# Nanobody design against a Sodalis stress-response A/B barrel protein

A site that combines charged side chains, nonpolar patches and exposed backbone poses a mixed chemical problem: a binder has to cover the nonpolar surface while replacing the hydrogen bonds that buried polar groups once made with water. Here such a site spanned a helix and a neighbouring strand of a stress-response A/B barrel domain-containing protein from Sodalis.

Target sequence: MIEHNVFWQFRHDASQETIRSVAKALLDMGTHIPSIKRARWYDNLSREQRDKGFHHMIALWFEDRSALEAYLAHPHHQSVSGDILLPALAQGVESLLVFDRQAEDGTDGR

Starting nanobody (VHH): EVQLLESGGGEVQPGGSLRLSCAASGFTFSDSAMSWYRQAPGKQREWVSTITPSGSTKYAESVKGRFTISRDNAKNTLYLQMSSLRAEDTAVYYCATVGGRGWTIDVDEIKYWGQGTLVTVKP

Predicted complex (target, then binder):
């Protein structure tokens, strides 16, 4: 499986209501995009003063590279990203950090 | 402490209907995705359906068109309306959640389980 990790910096003036709304939209994508097998939202718990403004992340799991590419091209992903996520970010796409990894088959995601 | 309590199981004839309920407590139900799983005798536990906090739903192919998942956030209750029941639907049905903000169809990702309610579809 491929684990697609996305970290971002919200605008400083983003309300908790805005943050919850973004979280719901991102987590709901799996009901519209069949290739998404799992979704997790995480808050950054670090107290080291090195979070660089990345207070939240989402992890999405895909069966393989082809499934991830289908997600990236999917109109619903593009609508959520463009209409909901990016407007809430400090500097649009420059506020995103993406980290894709090969997830182990079975035990930690499973 | 998280508690999930299923009810509404019983015996039903083929083609019949049942409504399962799951009473939830010990967490913010309205912020959590909720799922139903089932386990037939001698089989592995399998995913049935998931509903997100916003009410968006996803179904296993084997139950699409026959089962409807729903939630009542005011009552902290998850539902599964089952119709057109078949012998292969005989199983213990479990209410489940991942324990955090997210969802999965993978049984190994579920952190919290109810005790289950038995559904038997008679010949």
């Amino acid at each position: 499986m491929i684990e697609h990790n996305v970290f971002w910096q919200f605008r400083h003036d983003a309300s908790q209501e805005t943050i919850r709304s973004v979280a719901k939209a991102l987590l709901d994508m799996g009901t519209h995009i069949p290739s998404i097998k799992r979704a997790r939202w995480y808050d950054n718990l670090s107290r080291e003063q090195r979070d660089k403004g990345f207070h939240h992340m989402i992890a999405l799991w895909f069966e393989d590279r082809s499934a991830l590419e289908a997600y990236l091209a999917h109109p619903h992903h593009q609508s959520v990203s463009g209409d909901i996520l990016l407007p809430a970010l400090a500097q649009g796409v420059e506020s995103l950090l993406v980290f894709d990894r090969q997830a182990e088959d079975g035990t930690d995601g499973r | 402490e998280v508690q999930l309590l299923e009810s509404g199981g019983g015996e039903v004839q083929p083609g019949g209907s049942l409504r399962l309920s799951c009473a939830a407590s010990g967490f913010t139900f309205s912020d959590s995705a909720m799922s139903w799983y089932r386990q037939a005798p001698g089989k592995q536990r399998e995913w049935v359906s998931t509903i997100t906090p916003s009410g968006s739903t996803k179904y296993a192919e084997s139950v699409k068109g026959r089962f409807t998942i729903s939630r009542d956030n005011a009552k902290n209750t998850l539902y599964l309306q089952m119709s057109s029941l078949r012998a292969e639907d005989t199983a213990v049905y479990y209410c489940a959640t991942v324990g955090g903000r997210g969802w999965t169809i993978d049984v190994d990702e579920i952190k919290y389980w109810g005790q289950g309610t038995l559904v038997t579809v008679k010949p």

All structures and outcomes described here came from computation, and none was measured in an experiment. Residues are numbered sequentially along each chain, without an antibody numbering scheme.

In the starting model, the nanobody's CDR2 loop met the target helix at Asp28, Gly30 and Thr31. Its CDR3 loop made backbone hydrogen bonds with target Ala39 and Trp41, and salt bridges with target Arg38 and Asp43. Every swap was made in the nanobody, and each variant was compared with its parent, the best design up to that point.

1. Tyrosine in place of Arg101, in CDR3, was predicted to weaken binding. The arginine had rested against target Trp41, shared a backbone hydrogen bond with it and formed a salt bridge with target Asp43. Tyrosine cannot supply that charge, but the variant gave no reliable pose, so the cause remained uncertain.

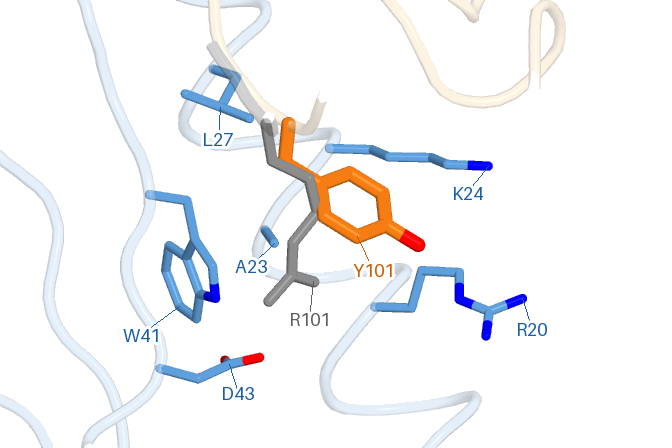
Tyrosine in place of Arg101 near target Arg20, Trp41 and Asp43, with the old side chain gray, the new one orange and target residues blue. Only one of the repeated predictions is pictured each time, with dashes for its possible hydrogen bonds; the text follows the consensus of the predictions, so the two can differ.

2. Glutamate in place of Gly102, in CDR3, left predicted affinity about the same. Where glycine had only grazed the target, glutamate formed salt bridges with target Arg38 and Arg40 and lay against the latter. Binder Val98 lost its contact with that Arg40, while binder Ser56 gained one with target Asp28. The cost of stripping water from the charges may have offset the new pairing, and the parent was retained.

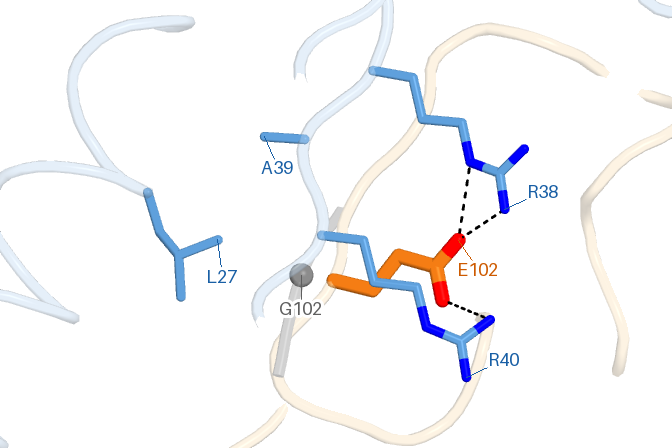
Glutamate in place of Gly102, with target Leu27, Arg38, Ala39 and Arg40.

3. With arginine in place of Ser56, in CDR2, predicted affinity decreased sharply. The small serine had sat against target Thr31, and the variant could not be placed with confidence. A long, charged side chain may have been too much to fit beside the helix.

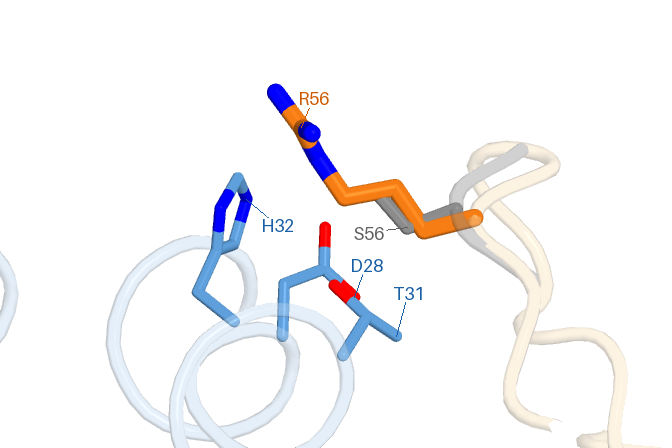
Arginine in place of Ser56, with target Asp28, Thr31 and His32.

4. Aspartate in place of Glu109, in CDR3, was predicted to strengthen binding. Both acids touched target Arg38 and formed a salt bridge with it, and the only new contact was between binder Ser54 and target Lys24. The shorter side chain may have held the same charge pair at a lower cost in flexibility, though the contacts did not settle this. This variant became the parent.

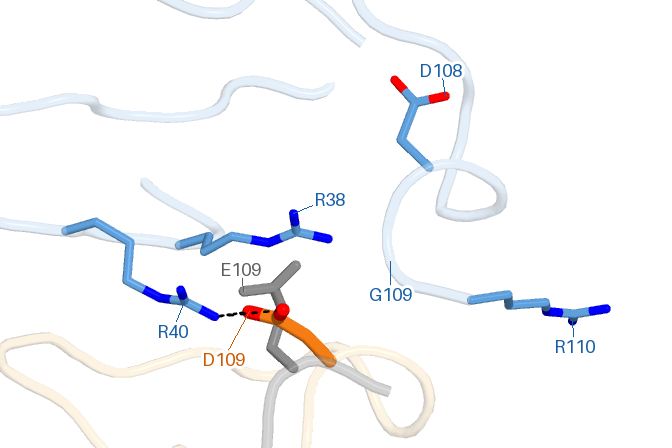
Aspartate in place of Glu109, with target Arg38 and Arg40 among the residues shown.

5. Tyrosine in place of Arg101, together with glutamate in place of Gly102, was predicted to diminish binding. Tyrosine kept the backbone bond to target Trp41, hydrogen-bonded to target Arg20 and lay against the helix, but gave up the Trp41 packing and the Asp43 salt bridge. Glutamate again paired with target Arg38 and Arg40, while binder Lys111 came close to the like charge of Arg40. The earlier single swaps pointed to tyrosine as the likelier liability.

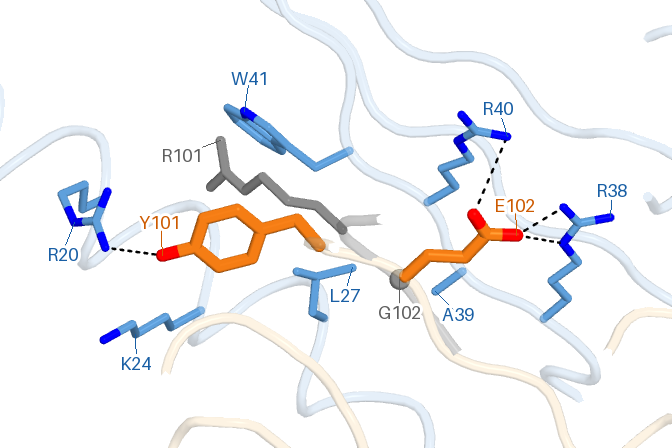
Tyrosine in place of Arg101 and glutamate in place of Gly102, with target Arg20, Arg38, Arg40 and Trp41.

6. Predicted affinity decreased with tyrosine in place of Arg101 and serine in place of Thr104, both in CDR3. Serine preserved threonine's contact with target Arg38. Tyrosine touched target Ala23, Lys24, Leu27 and Trp41 and kept the backbone bond, but had no salt bridge. All three variants carrying Tyr101 had fallen behind their parents, suggesting that wider contact with the helix did not make up for losing arginine.

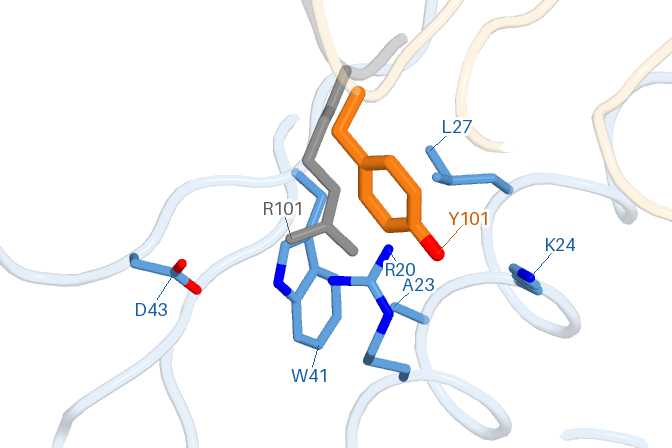
Tyrosine in place of Arg101, with target Ala23, Lys24, Leu27 and Trp41.

7. Leucine in place of Ser56 and phenylalanine in place of Lys58, both in CDR2, were predicted to weaken binding. In the parent, the serine hydrogen-bonded to target Asp28 and the lysine to the backbone of target Gly30, and both touched Thr31. The variant adopted a different pose, with leucine against target Gln16, Ile19 and Arg20 and phenylalanine against Arg20 and Ala23. Removing two polar anchors may have let the nanobody shift, though neither swap was tested alone.

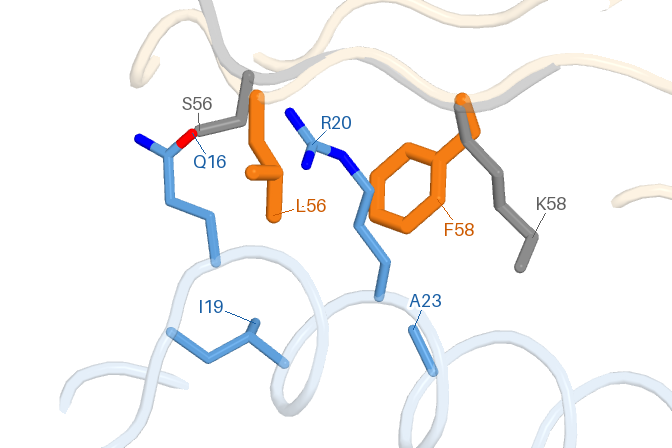
Leucine in place of Ser56 and phenylalanine in place of Lys58, with the old binder laid onto the new pose beside target Gln16, Ile19, Arg20 and Ala23.

8. Tryptophan in place of Gly102, combined with valine in place of Thr104, was predicted to diminish binding greatly. Glycine had made only glancing contact with target Leu27, Ala39 and Arg40, and threonine had leaned on target Arg38. No dependable pose emerged, so crowding by the indole ring could not be separated from loss of the threonine hydroxyl.

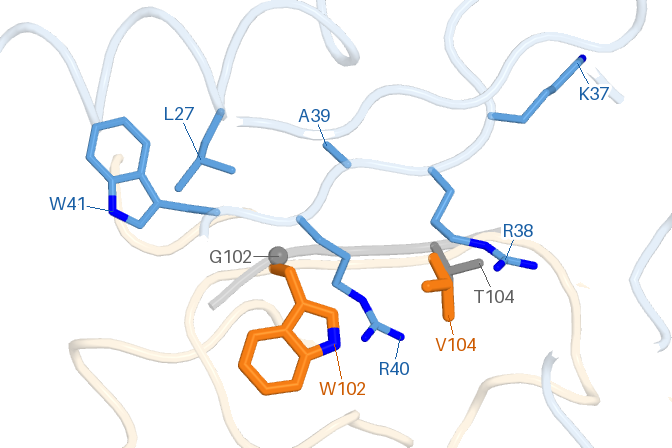
Tryptophan in place of Gly102 and valine in place of Thr104, laid onto the earlier design's pose near target Leu27, Arg38, Ala39 and Arg40.

9. Tryptophan in place of Thr104 brought a large decrease in predicted affinity. Threonine had fitted against target Arg38, as had serine in variant 6, whereas this variant found no convincing position. The space beside the strand may suit only a compact residue.

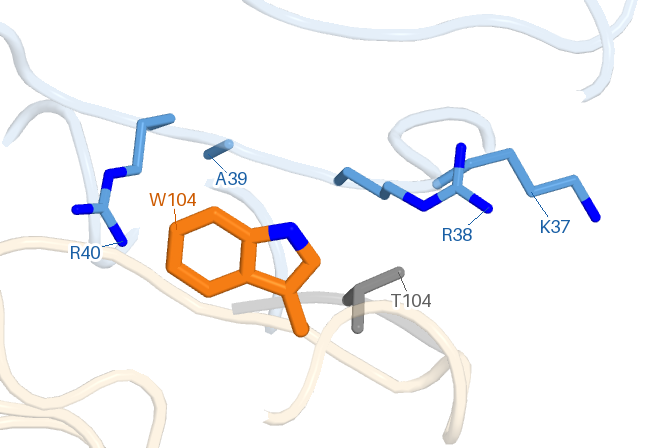
Tryptophan in place of Thr104, with target Lys37, Arg38, Ala39 and Arg40.

10. Arginine in place of Thr52, in CDR2, was predicted to weaken binding severely. Threonine had both touched and hydrogen-bonded to target Asp28. Arginine can pair with an aspartate in principle, but the model yielded no trustworthy complex, perhaps because the spacing called for a short hydrogen-bond donor.

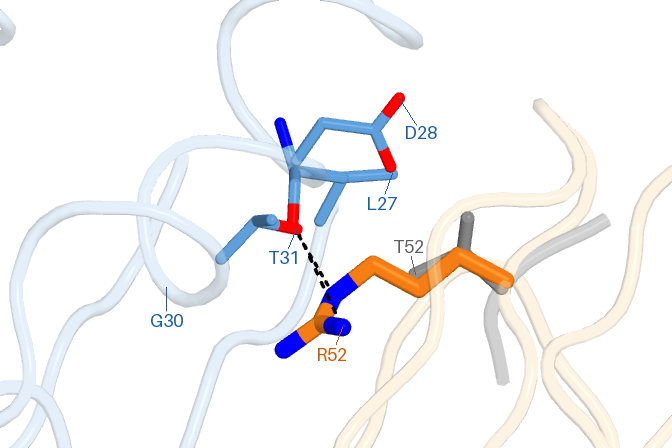
Arginine in place of Thr52, with target Leu27, Asp28, Gly30 and Thr31.

11. With lysine in place of Thr104, predicted affinity decreased steeply. The swap put a positive charge where threonine had touched target Arg38, on a strand that also carries Lys37 and Arg40. Repulsion and extra length were both plausible causes, but there was no reliable pose to confirm either.

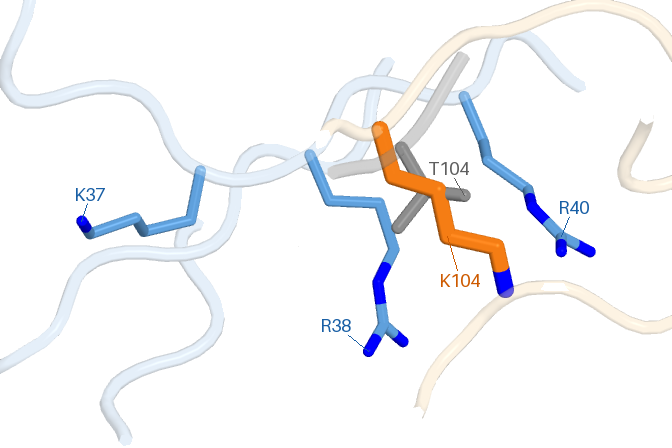
Lysine in place of Thr104, with target Lys37, Arg38 and Arg40.

12. Glutamate in place of Gly102 and tyrosine in place of Trp103, both in CDR3, were predicted to boost binding. Glutamate bridged target Arg38 and Arg40. Tryptophan had hydrogen-bonded to the backbone of target Leu27 and touched Gly30 and Ile36 through Ala39. Tyrosine instead lay on target Gly30 and Thr31 and hydrogen-bonded to the Gly30 backbone, while keeping the backbone bond with Ala39. Binder Lys58 lost its own bond to Gly30, binder Arg101 lost its salt bridge, and binder Pro53 replaced Ser54 against target Lys24. Glutamate alone had been neutral in an earlier parent, so the gain may have come from tyrosine or from the combination. Both swaps were carried forward.

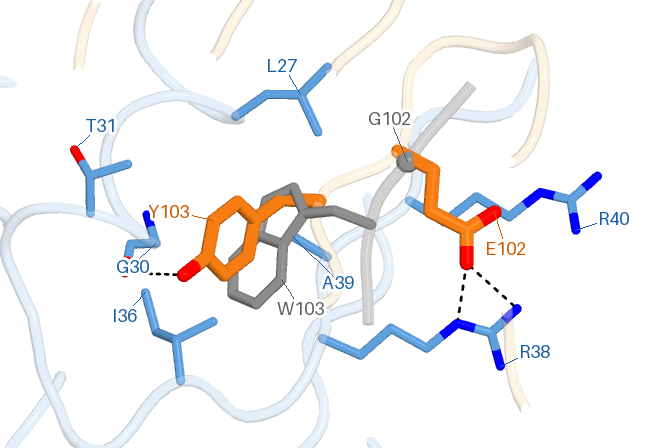
Glutamate in place of Gly102 and tyrosine in place of Trp103, with target Gly30, Thr31, Arg38, Ala39 and Arg40.

13. Glutamate in place of Tyr103, along with glutamine in place of Ile105 in the same loop, was predicted to weaken binding greatly. The tyrosine had covered target Gly30 and Thr31, whereas the isoleucine had only brushed target Lys37. Losing the ring seemed the likelier cause, but the swaps were not separated and the pose was unresolved.

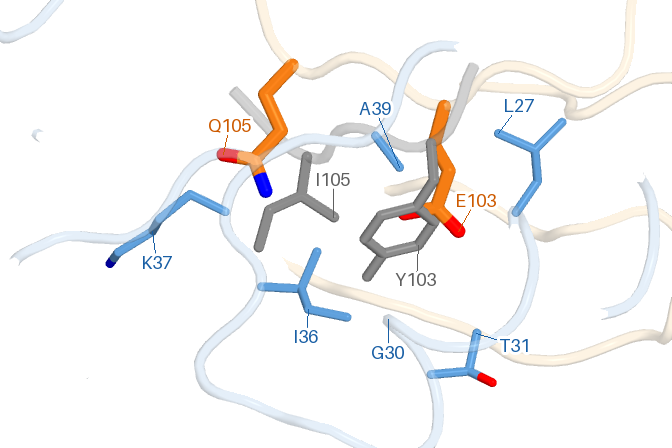
Glutamate in place of Tyr103 and glutamine in place of Ile105, with target Gly30, Thr31, Lys37 and Ala39.

14. Leucine in place of Val98, in CDR3, decreased predicted affinity. Neither residue made a consistent contact with the target in this comparison, so the contacts did not explain the result.

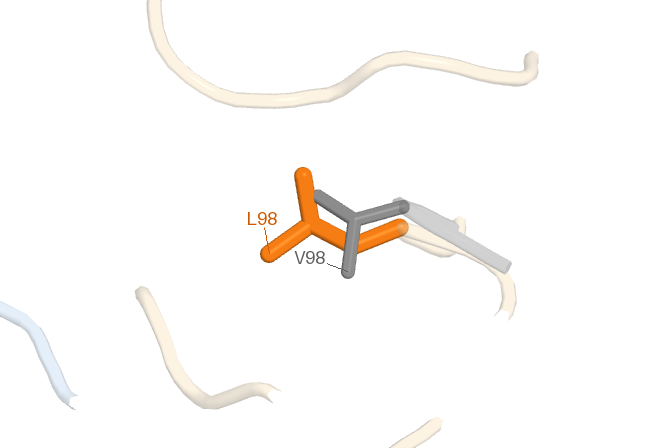
Leucine in place of Val98, with no target residue close enough to be drawn.

15. Phenylalanine in place of Glu102 was predicted to diminish binding. The ring lay against target Arg38 and Arg40, but both salt bridges were gone. In this parent, the arginine pair appeared to favor an opposite charge over an aromatic face.

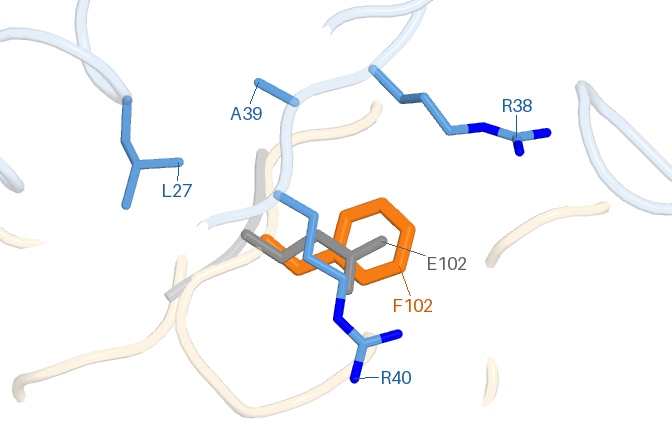
Phenylalanine in place of Glu102, with target Leu27, Arg38, Ala39 and Arg40.

16. Serine in place of Tyr103 caused predicted affinity to decrease sharply. Serine retained a hydroxyl but lacked the ring that had rested on target Gly30 and Thr31, and no credible pose was found. It was probably too small to cover that patch.

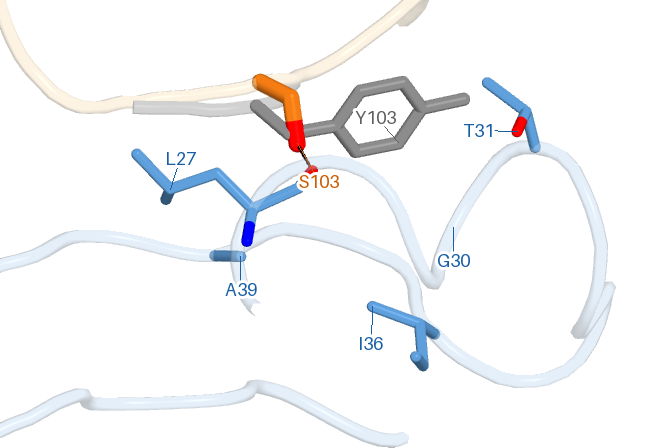
Serine in place of Tyr103, with target Leu27, Gly30, Thr31 and Ala39.

17. Isoleucine in place of Tyr103 was predicted to diminish binding severely. The variant could not be positioned reliably, so nothing could be said to replace tyrosine's contacts with target Gly30, Thr31 and Ala39. Nonpolar character alone seemed insufficient, perhaps because a branched side chain cannot lie against the helix as a flat ring does.

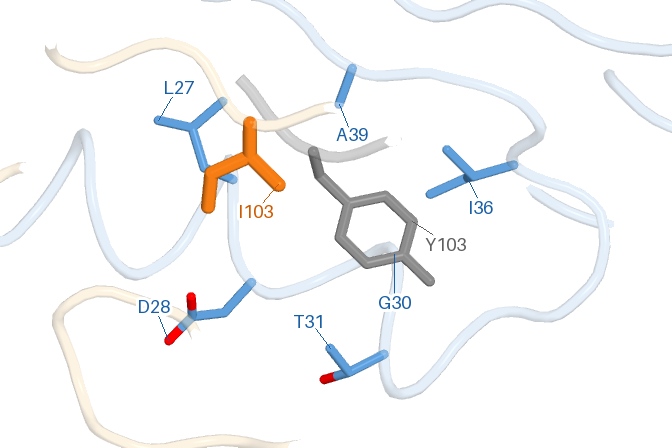
Isoleucine in place of Tyr103, with target Gly30, Thr31, Ile36 and Ala39.

18. With leucine in place of Ser56 and threonine in place of Glu102, predicted affinity decreased greatly. One swap added bulk beside target Thr31, and the other removed the charge paired with target Arg38 and Arg40. Either could have contributed, and the modelled complex was too uncertain to distinguish them.

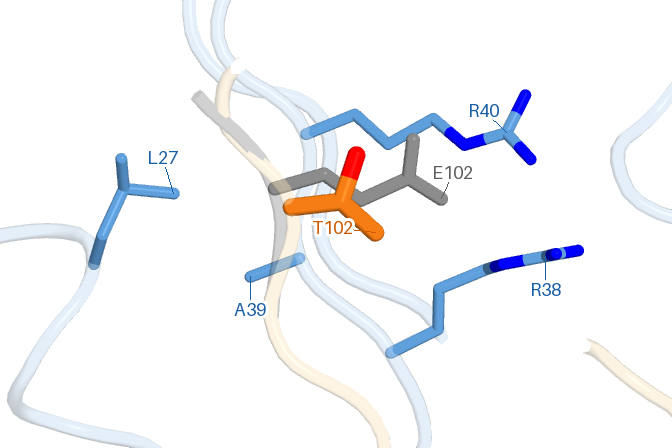
Threonine in place of Glu102, with target Leu27, Arg38, Ala39 and Arg40.

19. Phenylalanine in place of Tyr103 increased predicted affinity. The ring still rested on target Gly30 and Thr31, and the backbone bond with target Ala39 remained. Only the hydroxyl's hydrogen bond to Gly30 disappeared, suggesting that it had not repaid the cost of taking a polar group out of water. The swap was kept.

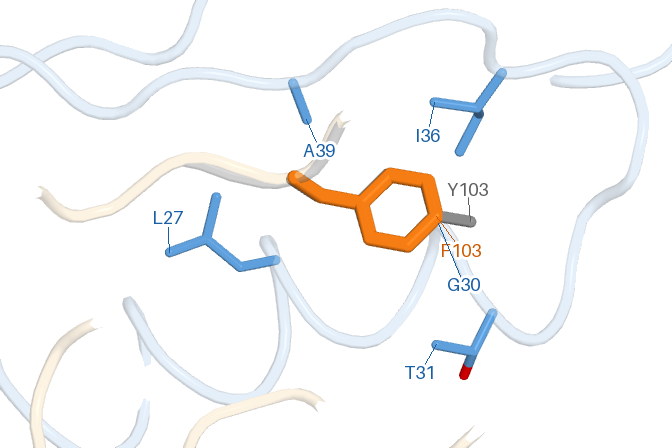
Phenylalanine in place of Tyr103, with target Leu27, Gly30, Thr31, Ile36 and Ala39.

Variant 19 was the best design overall: EVQLLESGGGEVQPGGSLRLSCAASGFTFSDSAMSWYRQAPGKQREWVSTITPSGSTKYAESVKGRFTISRDNAKNTLYLQMSSLRAEDTAVYYCATVGGREFTIDVDDIKYWGQGTLVTVKP

It carried glutamate in place of Gly102, phenylalanine in place of Trp103 and aspartate in place of Glu109. Together these were predicted to strengthen binding greatly over the start, although confidence in the modelled interface was only moderate.

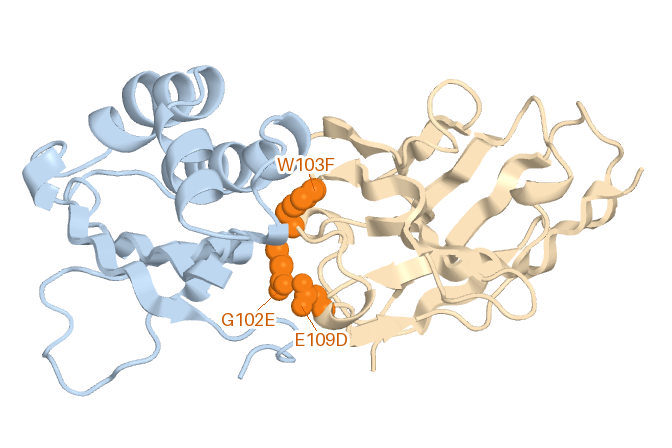
The whole final complex, with the target pale blue, the binder pale orange and the side chains that differ from the start as orange spheres.

For this target, the predictions favored a CDR3 whose backbone pairs with target Trp41 and Ala39 through binder positions 101 and 103. Position 103 did best with an aromatic ring over target Gly30 and Thr31, with phenylalanine ahead of tyrosine and both far ahead of serine or isoleucine. Arginine was preferred to tyrosine at 101, even though its salt bridge did not persist. Target Arg38 and Arg40 were best met by acids: aspartate at 109, and glutamate at 102 alongside the smaller ring at 103. In CDR2, the small hydroxyl-bearing Thr52 and Ser54 held target Asp28, while Ser56 and Lys58 rested on target Thr31.

The predictions argued against arginine at binder positions 52 or 56, a nonpolar pair at 56 and 58, tryptophan or lysine at 104, and leucine at 98. The final model also paired binder Asp31 with target Arg20, but left like charges close together in two places: binder Arg101 near target Arg20, and binder Lys111 near target Arg40. Whether relieving these would increase predicted affinity was not established.